Client: The site on my target, a bacterial GTP cyclohydrolase, mixes aromatic and aliphatic side chains with exposed acids. How does a helical minibinder cover the greasy parts without burying charges unpaired?

The target sequence is: MNNLNFFWRGPFSQWYPSTFTVNGKIFNCAEQYMMYSKAVFFGDHETAYDIMKSTNPKEQKSLGRRVEGFNAEAWNAVAQDFVYIGNEAKFSQNKKLYDVLMNTGTKTLVEASPYDAIWGIGLDEVAAKETPMDKWPGTNWLGVVLTEVKNHFIKNPIVWK

The starting binder is: AAAAASSSSAAADLDLLKEAARHMIRRFRRRLDDDNNENKKKFKLTSDDKRVNRYLSEFEKALDTFDSPEELRHQLPKFLNAYMKLLEEFLER

Consultant: We can compare each mutant with the template, meaning the best design so far. Every structure and binding verdict here is a prediction from a modelled interface, not a measurement.

Client: Take Leu16→Lys + Arg73→Val. Leu16 lies against target Val40 and Phe82, while Arg73 rests on target Phe41 and Phe42 and hydrogen-bonds to the backbone of Val40 and Phe41.

Consultant: The calculation strongly disfavors it, and no reliable pose emerges. Lysine may put charge in a greasy spot, and valine cannot make those hydrogen bonds.

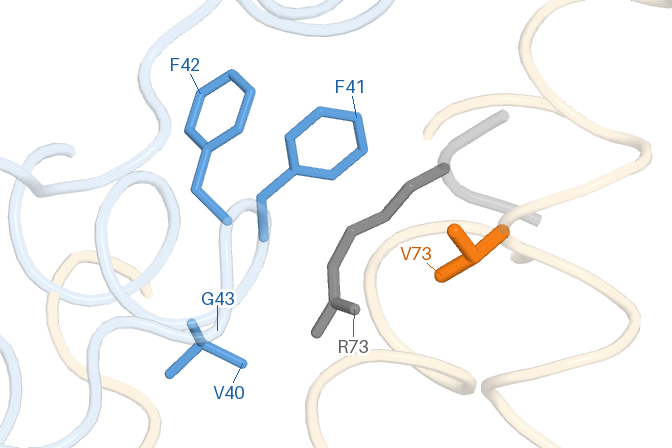
Arg73→Val overlaid on the template's pose near target Val40, Phe41 and Phe42, with the old side chain gray, the new one orange and target residues blue. Here and below, any dashes link polar atoms that lie close in one sampled model; a bond that most other predictions lack is treated as absent in the text.

Client: What about Leu17→Tyr + Arg31→Tyr + Arg73→Asn? Besides Arg73, this changes Leu17, on target Val40 and Phe41, and Arg31, which bonds to target Gln80 and Glu148.

Consultant: Predicted binding falls sharply, with no dependable placement. Tyr17 could be too bulky and Tyr31 cannot form a salt bridge, but the swaps can't be separated.

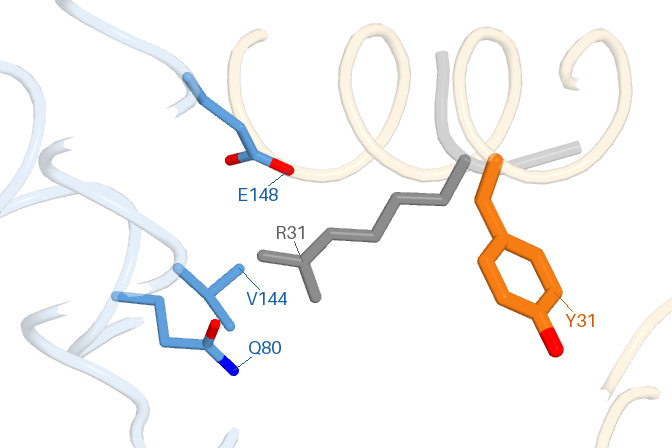
Arg31→Tyr overlaid on the template's pose beside target Gln80 and Glu148.

Client: And Leu17→Ser + Glu19→Phe + Leu76→Val? Both leucines touch target Phe41, and Glu19 lies on target Ile85.

Consultant: The modelled interaction gets much weaker, and the pose is uncertain. Shortening both leucines plausibly leaves that aromatic ring poorly covered.

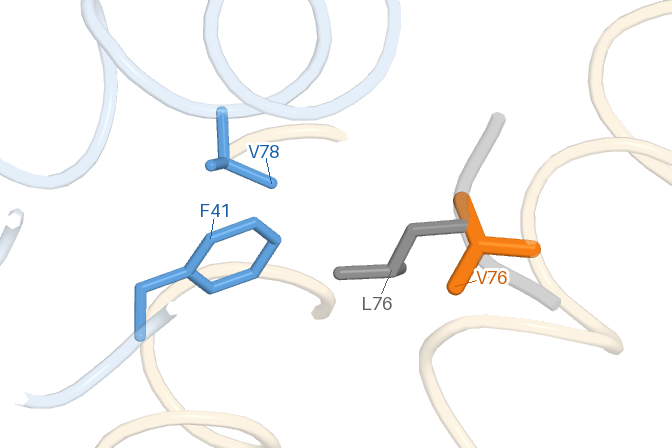
Leu76→Val overlaid on the template's pose near target Phe41 and Val78.

Client: Consider Arg27→Ser + Arg73→Tyr. Arg73 sits by target Phe41, and Arg27 pairs with target Asp81, touches Gln80 and hydrogen-bonds to the backbone of Ala77.

Consultant: This is heavily disfavored, with no convincing complex. Serine lacks arginine's reach and charge, which may matter, though Tyr73 could contribute.

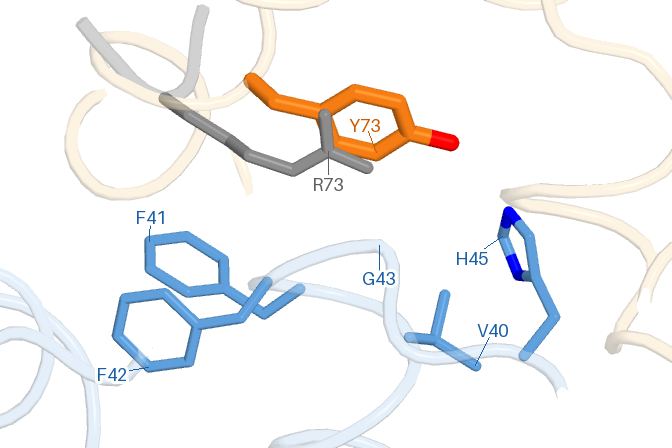
Arg73→Tyr near target Val40, Phe41, Phe42 and His45.

Client: How does Arg27→Tyr + Leu80→Phe fare? It replaces that same partner of target Asp81, plus a leucine resting on target Ala77.

Consultant: It is predicted to impair binding severely, and the binder finds no clear position. Losing the salt bridge is again a suspect, as is crowding from two new rings.

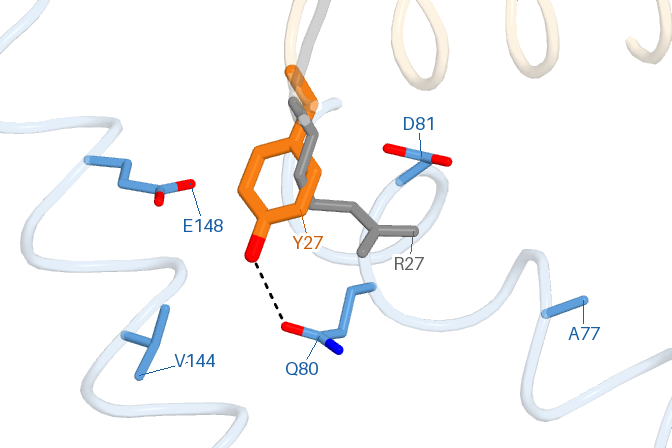
Arg27→Tyr beside target Ala77, Gln80 and Asp81.

Client: What of Leu16→Asn + Arg31→Tyr, at the contacts with target Val40 and Phe82, and with target Gln80 and Glu148?

Consultant: The calculation is firmly against it and yields no trustworthy pose. Asparagine, like lysine, may be too polar at 16, but Tyr31 is also common to two disfavored mutants.

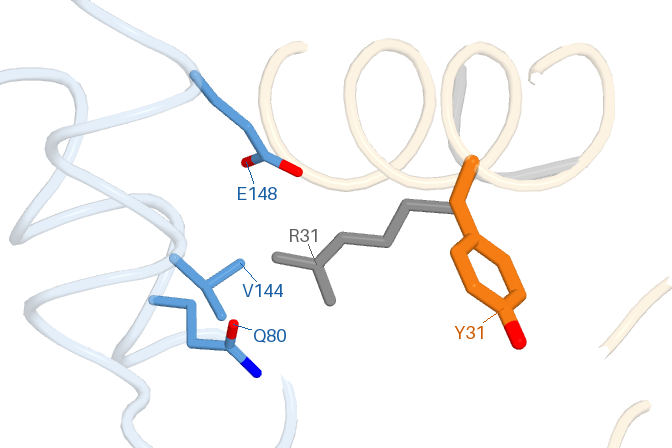
Arg31→Tyr overlaid on the template's pose near target Gln80, Val144 and Glu148.

Client: Take Ala62→Ile + Arg73→Ala. Ala62, in the second helix, has no steady target contact, and Arg73 has its hydrogen bonds and packing around target Phe41.

Consultant: This is predicted to improve binding greatly, so both swaps enter the template. Ala73 still touches target Phe41, while Ile62 stays off the interface. Binder Leu16 trades target Val40 for Tyr36, Met24 gains target Val78, and Asp13 loses target His45. A small residue at 73 may let the helices settle closer, or Ile62 may steady the fold. Either way, Arg73's hydrogen bonds appear dispensable.

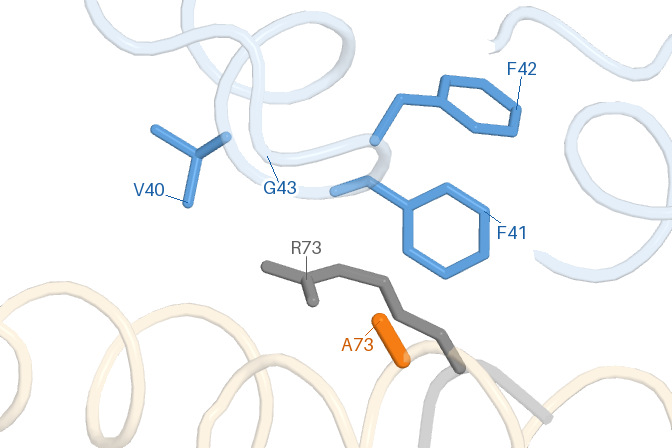
Arg73→Ala beside target Val40, Phe41 and Phe42.

Client: On that template, what about Glu19→Gln + Arg31→Lys + Ala73→Glu? The old residues meet target Ile85, Gln80 and Glu148, and Phe41, respectively.

Consultant: The modelled interaction weakens greatly. Gln19 hydrogen-bonds to target Asn23, but Lys31 holds no steady contact and Glu73 only grazes the target around Phe41. Lysine may not reproduce arginine's bonding geometry, and an acid probably suits that aromatic patch poorly.

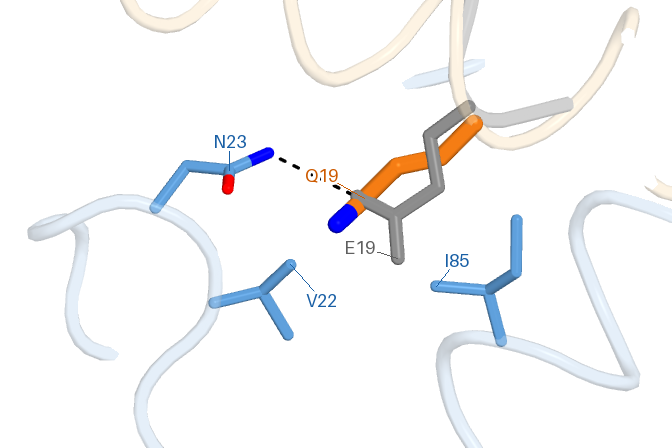
Glu19→Gln near target Val22, Asn23 and Ile85.

Client: And His23→Arg + Met24→Val + Ala73→Ile? His23 hydrogen-bonds to target Asp81 and lies on Tyr84, Met24 meets target Val78 and Asp81, and Ala73 touches target Phe41.

Consultant: It is strongly disfavored, without a reliable pose. Arginine may not fit where histidine did, and beta-branched valine and isoleucine can be awkward in helices.

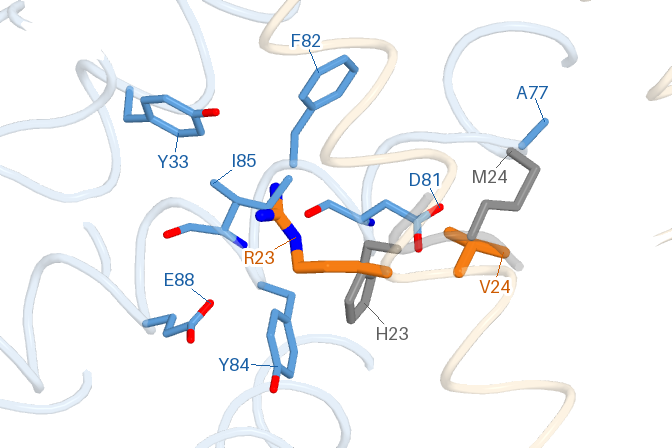
Met24→Val and His23→Arg overlaid on the template's pose near target Asp81, Phe82 and Tyr84.

Client: Consider Arg30→Val + Arg31→Phe + Leu80→Ile. Both arginines form salt bridges with target Glu148, and Leu80 sits on target Ala77.

Consultant: A large loss of binding is predicted. Ile80 keeps its contact, but Val30 and Phe31 make no steady ones, and binder Leu76 loses target Val78. Removing both positive charges near the acid is a likely contributor.

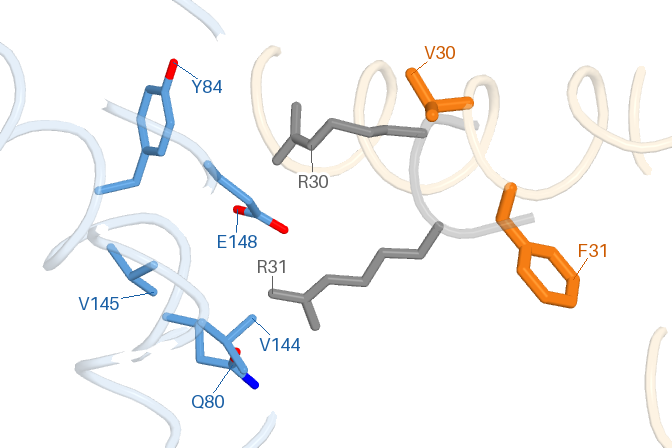
Arg31→Phe and Arg30→Val near target Gln80, Tyr84 and Glu148.

Client: What happens with Ala12→Gln + Glu19→Gln + Tyr55→Leu? Of these, only Glu19 steadily touches the target, at Ile85.

Consultant: The calculation disfavors it. Gln19 keeps that contact and bonds to target Asn23, Gln12 brushes target Asn23 and Lys25, and Leu55 stays clear. Binder Arg30 stops packing on target Glu148 and Arg31 loses its bond to target Gln80, which may outweigh the gain.

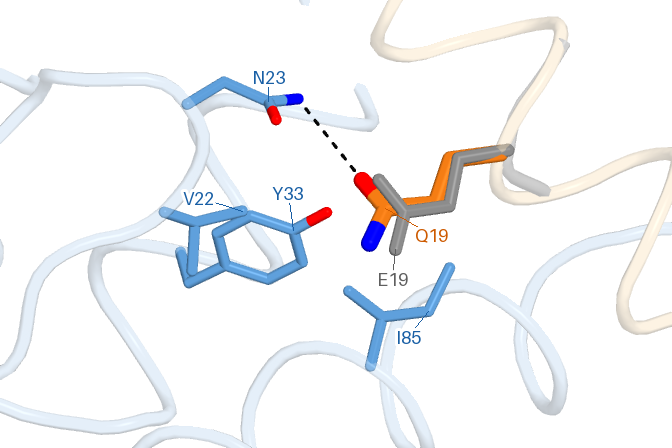
Glu19→Gln beside target Asn23, Tyr33 and Ile85.

Client: How about Ala5→Asp + Leu17→Lys + Met24→Lys? Those residues rest on target Tyr49, Phe41 and Val78, respectively.

Consultant: The modelled interaction becomes far weaker, and the binder adopts a different pose. Lys24 pairs with target Asp81, Lys17 skims target Glu148, and Asp5 has no steady partner. One salt bridge probably cannot repay charging three nonpolar contacts.

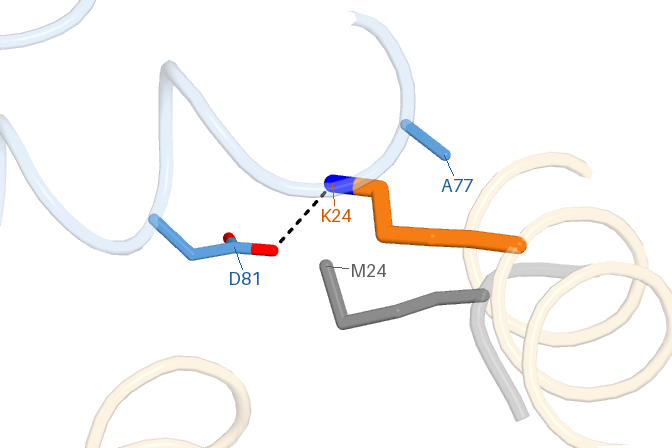
Met24→Lys near target Ala77 and Asp81, with the old binder overlaid on the new pose.

Client: Take Ala5→Leu + Asp13→Asn + Arg31→Glu. Ala5 touches target Tyr49, Asp13 touches target Val40, and Arg31 bonds to target Gln80 and Glu148.

Consultant: Predicted binding drops steeply, and no credible pose remains. Glu31 would face another acid, so repulsion is a reasonable guess.

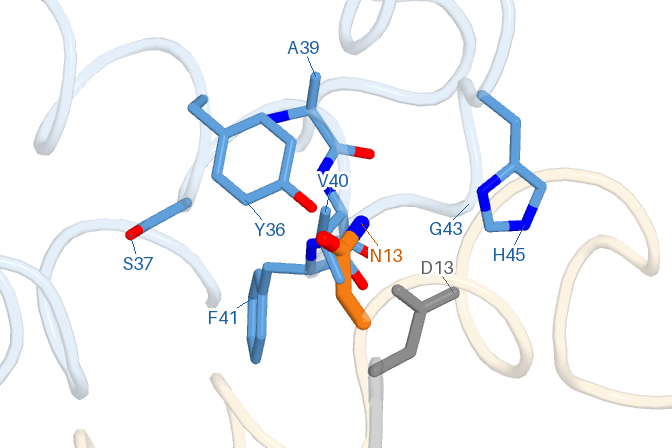
Asp13→Asn overlaid on the template's pose near target Tyr36, Val40 and His45.

Client: And Asp48→Thr + Glu70→Asp? Asp48 has no steady target contact, and Glu70 just brushes target His45.

Consultant: That is predicted to impair binding. Thr48 stays off the target, while Asp70 packs on and hydrogen-bonds to target His45. The pose shifts, however, and binder Glu19, Arg30 and Arg31 each lose a contact, perhaps offsetting gains by Asp13, Leu16 and Leu17.

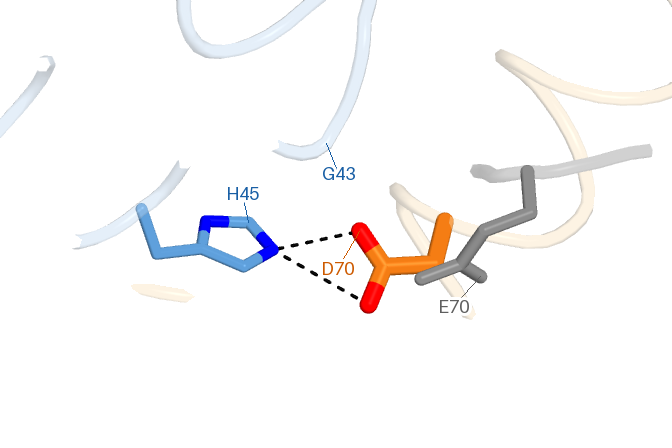
Glu70→Asp beside target Gly43 and His45.

Client: What about Leu45→Asn + Asn81→Lys? Neither the loop leucine nor the third-helix asparagine steadily contacts the target in this template.

Consultant: The modelled interaction gets weaker. Asn45 remains off the interface, Lys81 hardly reaches target Glu73, and binder Arg31 loses its bond to target Gln80. These small changes don't clearly explain the result.

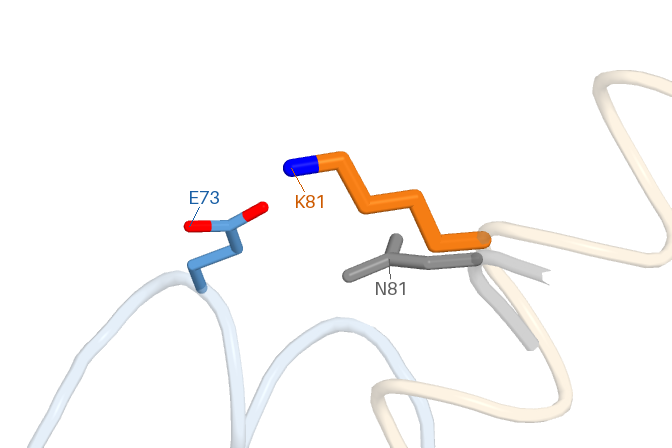
Asn81→Lys near target Glu73.

Client: Consider Leu16→Trp + Glu19→Asn. Leu16 lies against target Tyr36, Ser37 and Phe82, and Glu19 against target Ile85.

Consultant: Predicted binding is essentially unchanged, so the template stays. Trp16 spreads across target Val22, Asn23, Phe27, Tyr33, Tyr36 and Val40 and hydrogen-bonds to Ser37, while Asn19 touches target Asn23. As the pose shifts, binder His23 lets go of target Asp81 and Met24 of target Val78. The gains and losses seem to cancel.

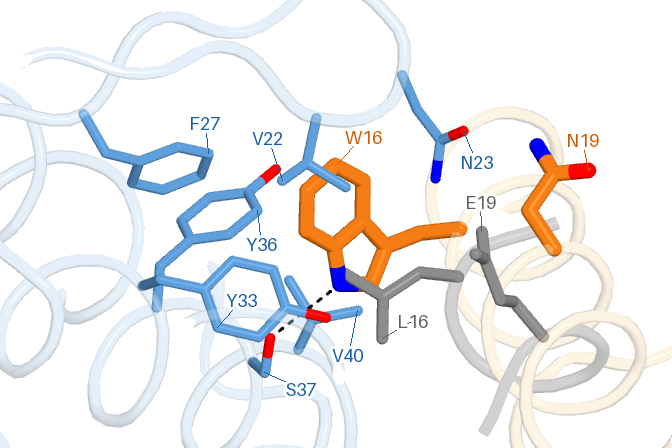
Leu16→Trp and Glu19→Asn near target Asn23, Tyr33, Tyr36 and Ser37.

Client: How does Met24→Ala + Pro77→Gln + Asn81→Lys fare? Met24 meets target Val78 and Asp81, Pro77 touches target Phe41 and Ala74, and Asn81 has no steady partner.

Consultant: The calculation favors it, and it becomes the template. Ala24 packs on target Asp81 and keeps the backbone hydrogen bond to it. Gln77 retains proline's contacts, adds target Phe42 and bonds to the backbone of Phe41. Lys81 lies on target Asn71 and Ala74. The pose shifts, costing binder Arg30 its salt bridge and Arg31 its bond to target Gln80. Less bulk at 24 and a more regular helix at 77 may help, but no swap is isolated, and Lys81 also appeared in a disfavored mutant.

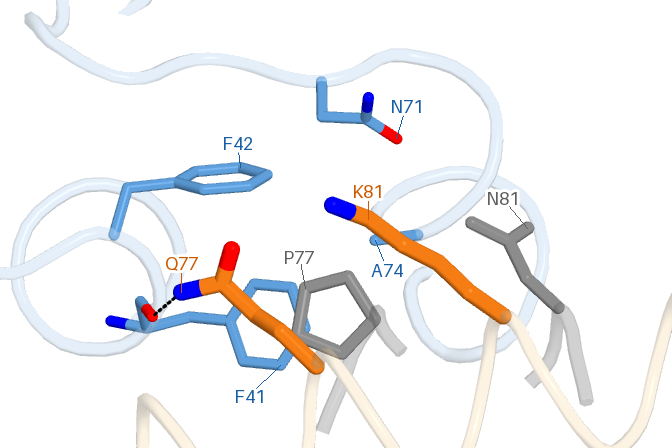
Pro77→Gln and Asn81→Lys near target Phe41, Phe42, Asn71 and Ala74, with the old binder overlaid on the new pose.

Client: Which design comes out best overall?

Consultant: That one, carrying Met24→Ala + Ala62→Ile + Arg73→Ala + Pro77→Gln + Asn81→Lys. It is predicted to bind far better than the start, with a confidently modelled interface.

Its sequence is: AAAAASSSSAAADLDLLKEAARHAIRRFRRRLDDDNNENKKKFKLTSDDKRVNRYLSEFEKILDTFDSPEELAHQLQKFLKAYMKLLEEFLER

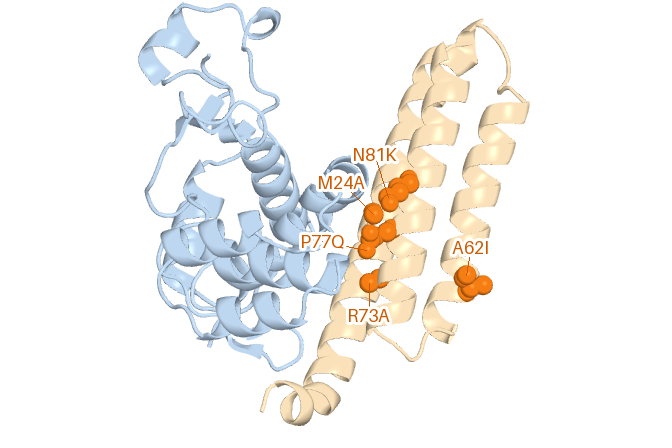
The final complex, with the target pale blue, the binder pale orange and side chains that differ from the start as orange spheres.

Client: So what does this target want from a binder?

Consultant: The predictions favor nonpolar cover from the first and third helices. Binder Leu16 and Ala20 meet target Phe82, with Leu16 also on Tyr33 and Tyr36, where tryptophan seems tolerated. Binder Leu17, Ala73, Leu76 and Leu80 surround target Phe41. Alanine suits binder positions 24 and 73 in the best model.

They also favor well-placed polar partners: binder His23 and Arg27 for target Asp81, Gln77 for the backbone of target Phe41, Asp13 for target Tyr36, and Glu70 for target His45. Mutants replacing Arg31 were all disfavored, though the best design manages without its bond to target Gln80 or Arg30's salt bridge.

Since the swaps came in groups, the cautions are inferences. The predictions argue against charged or small polar residues at 16 and 17, shortening the leucines around target Phe41, removing Arg27, and placing an acid opposite target Glu148 or beside Phe41.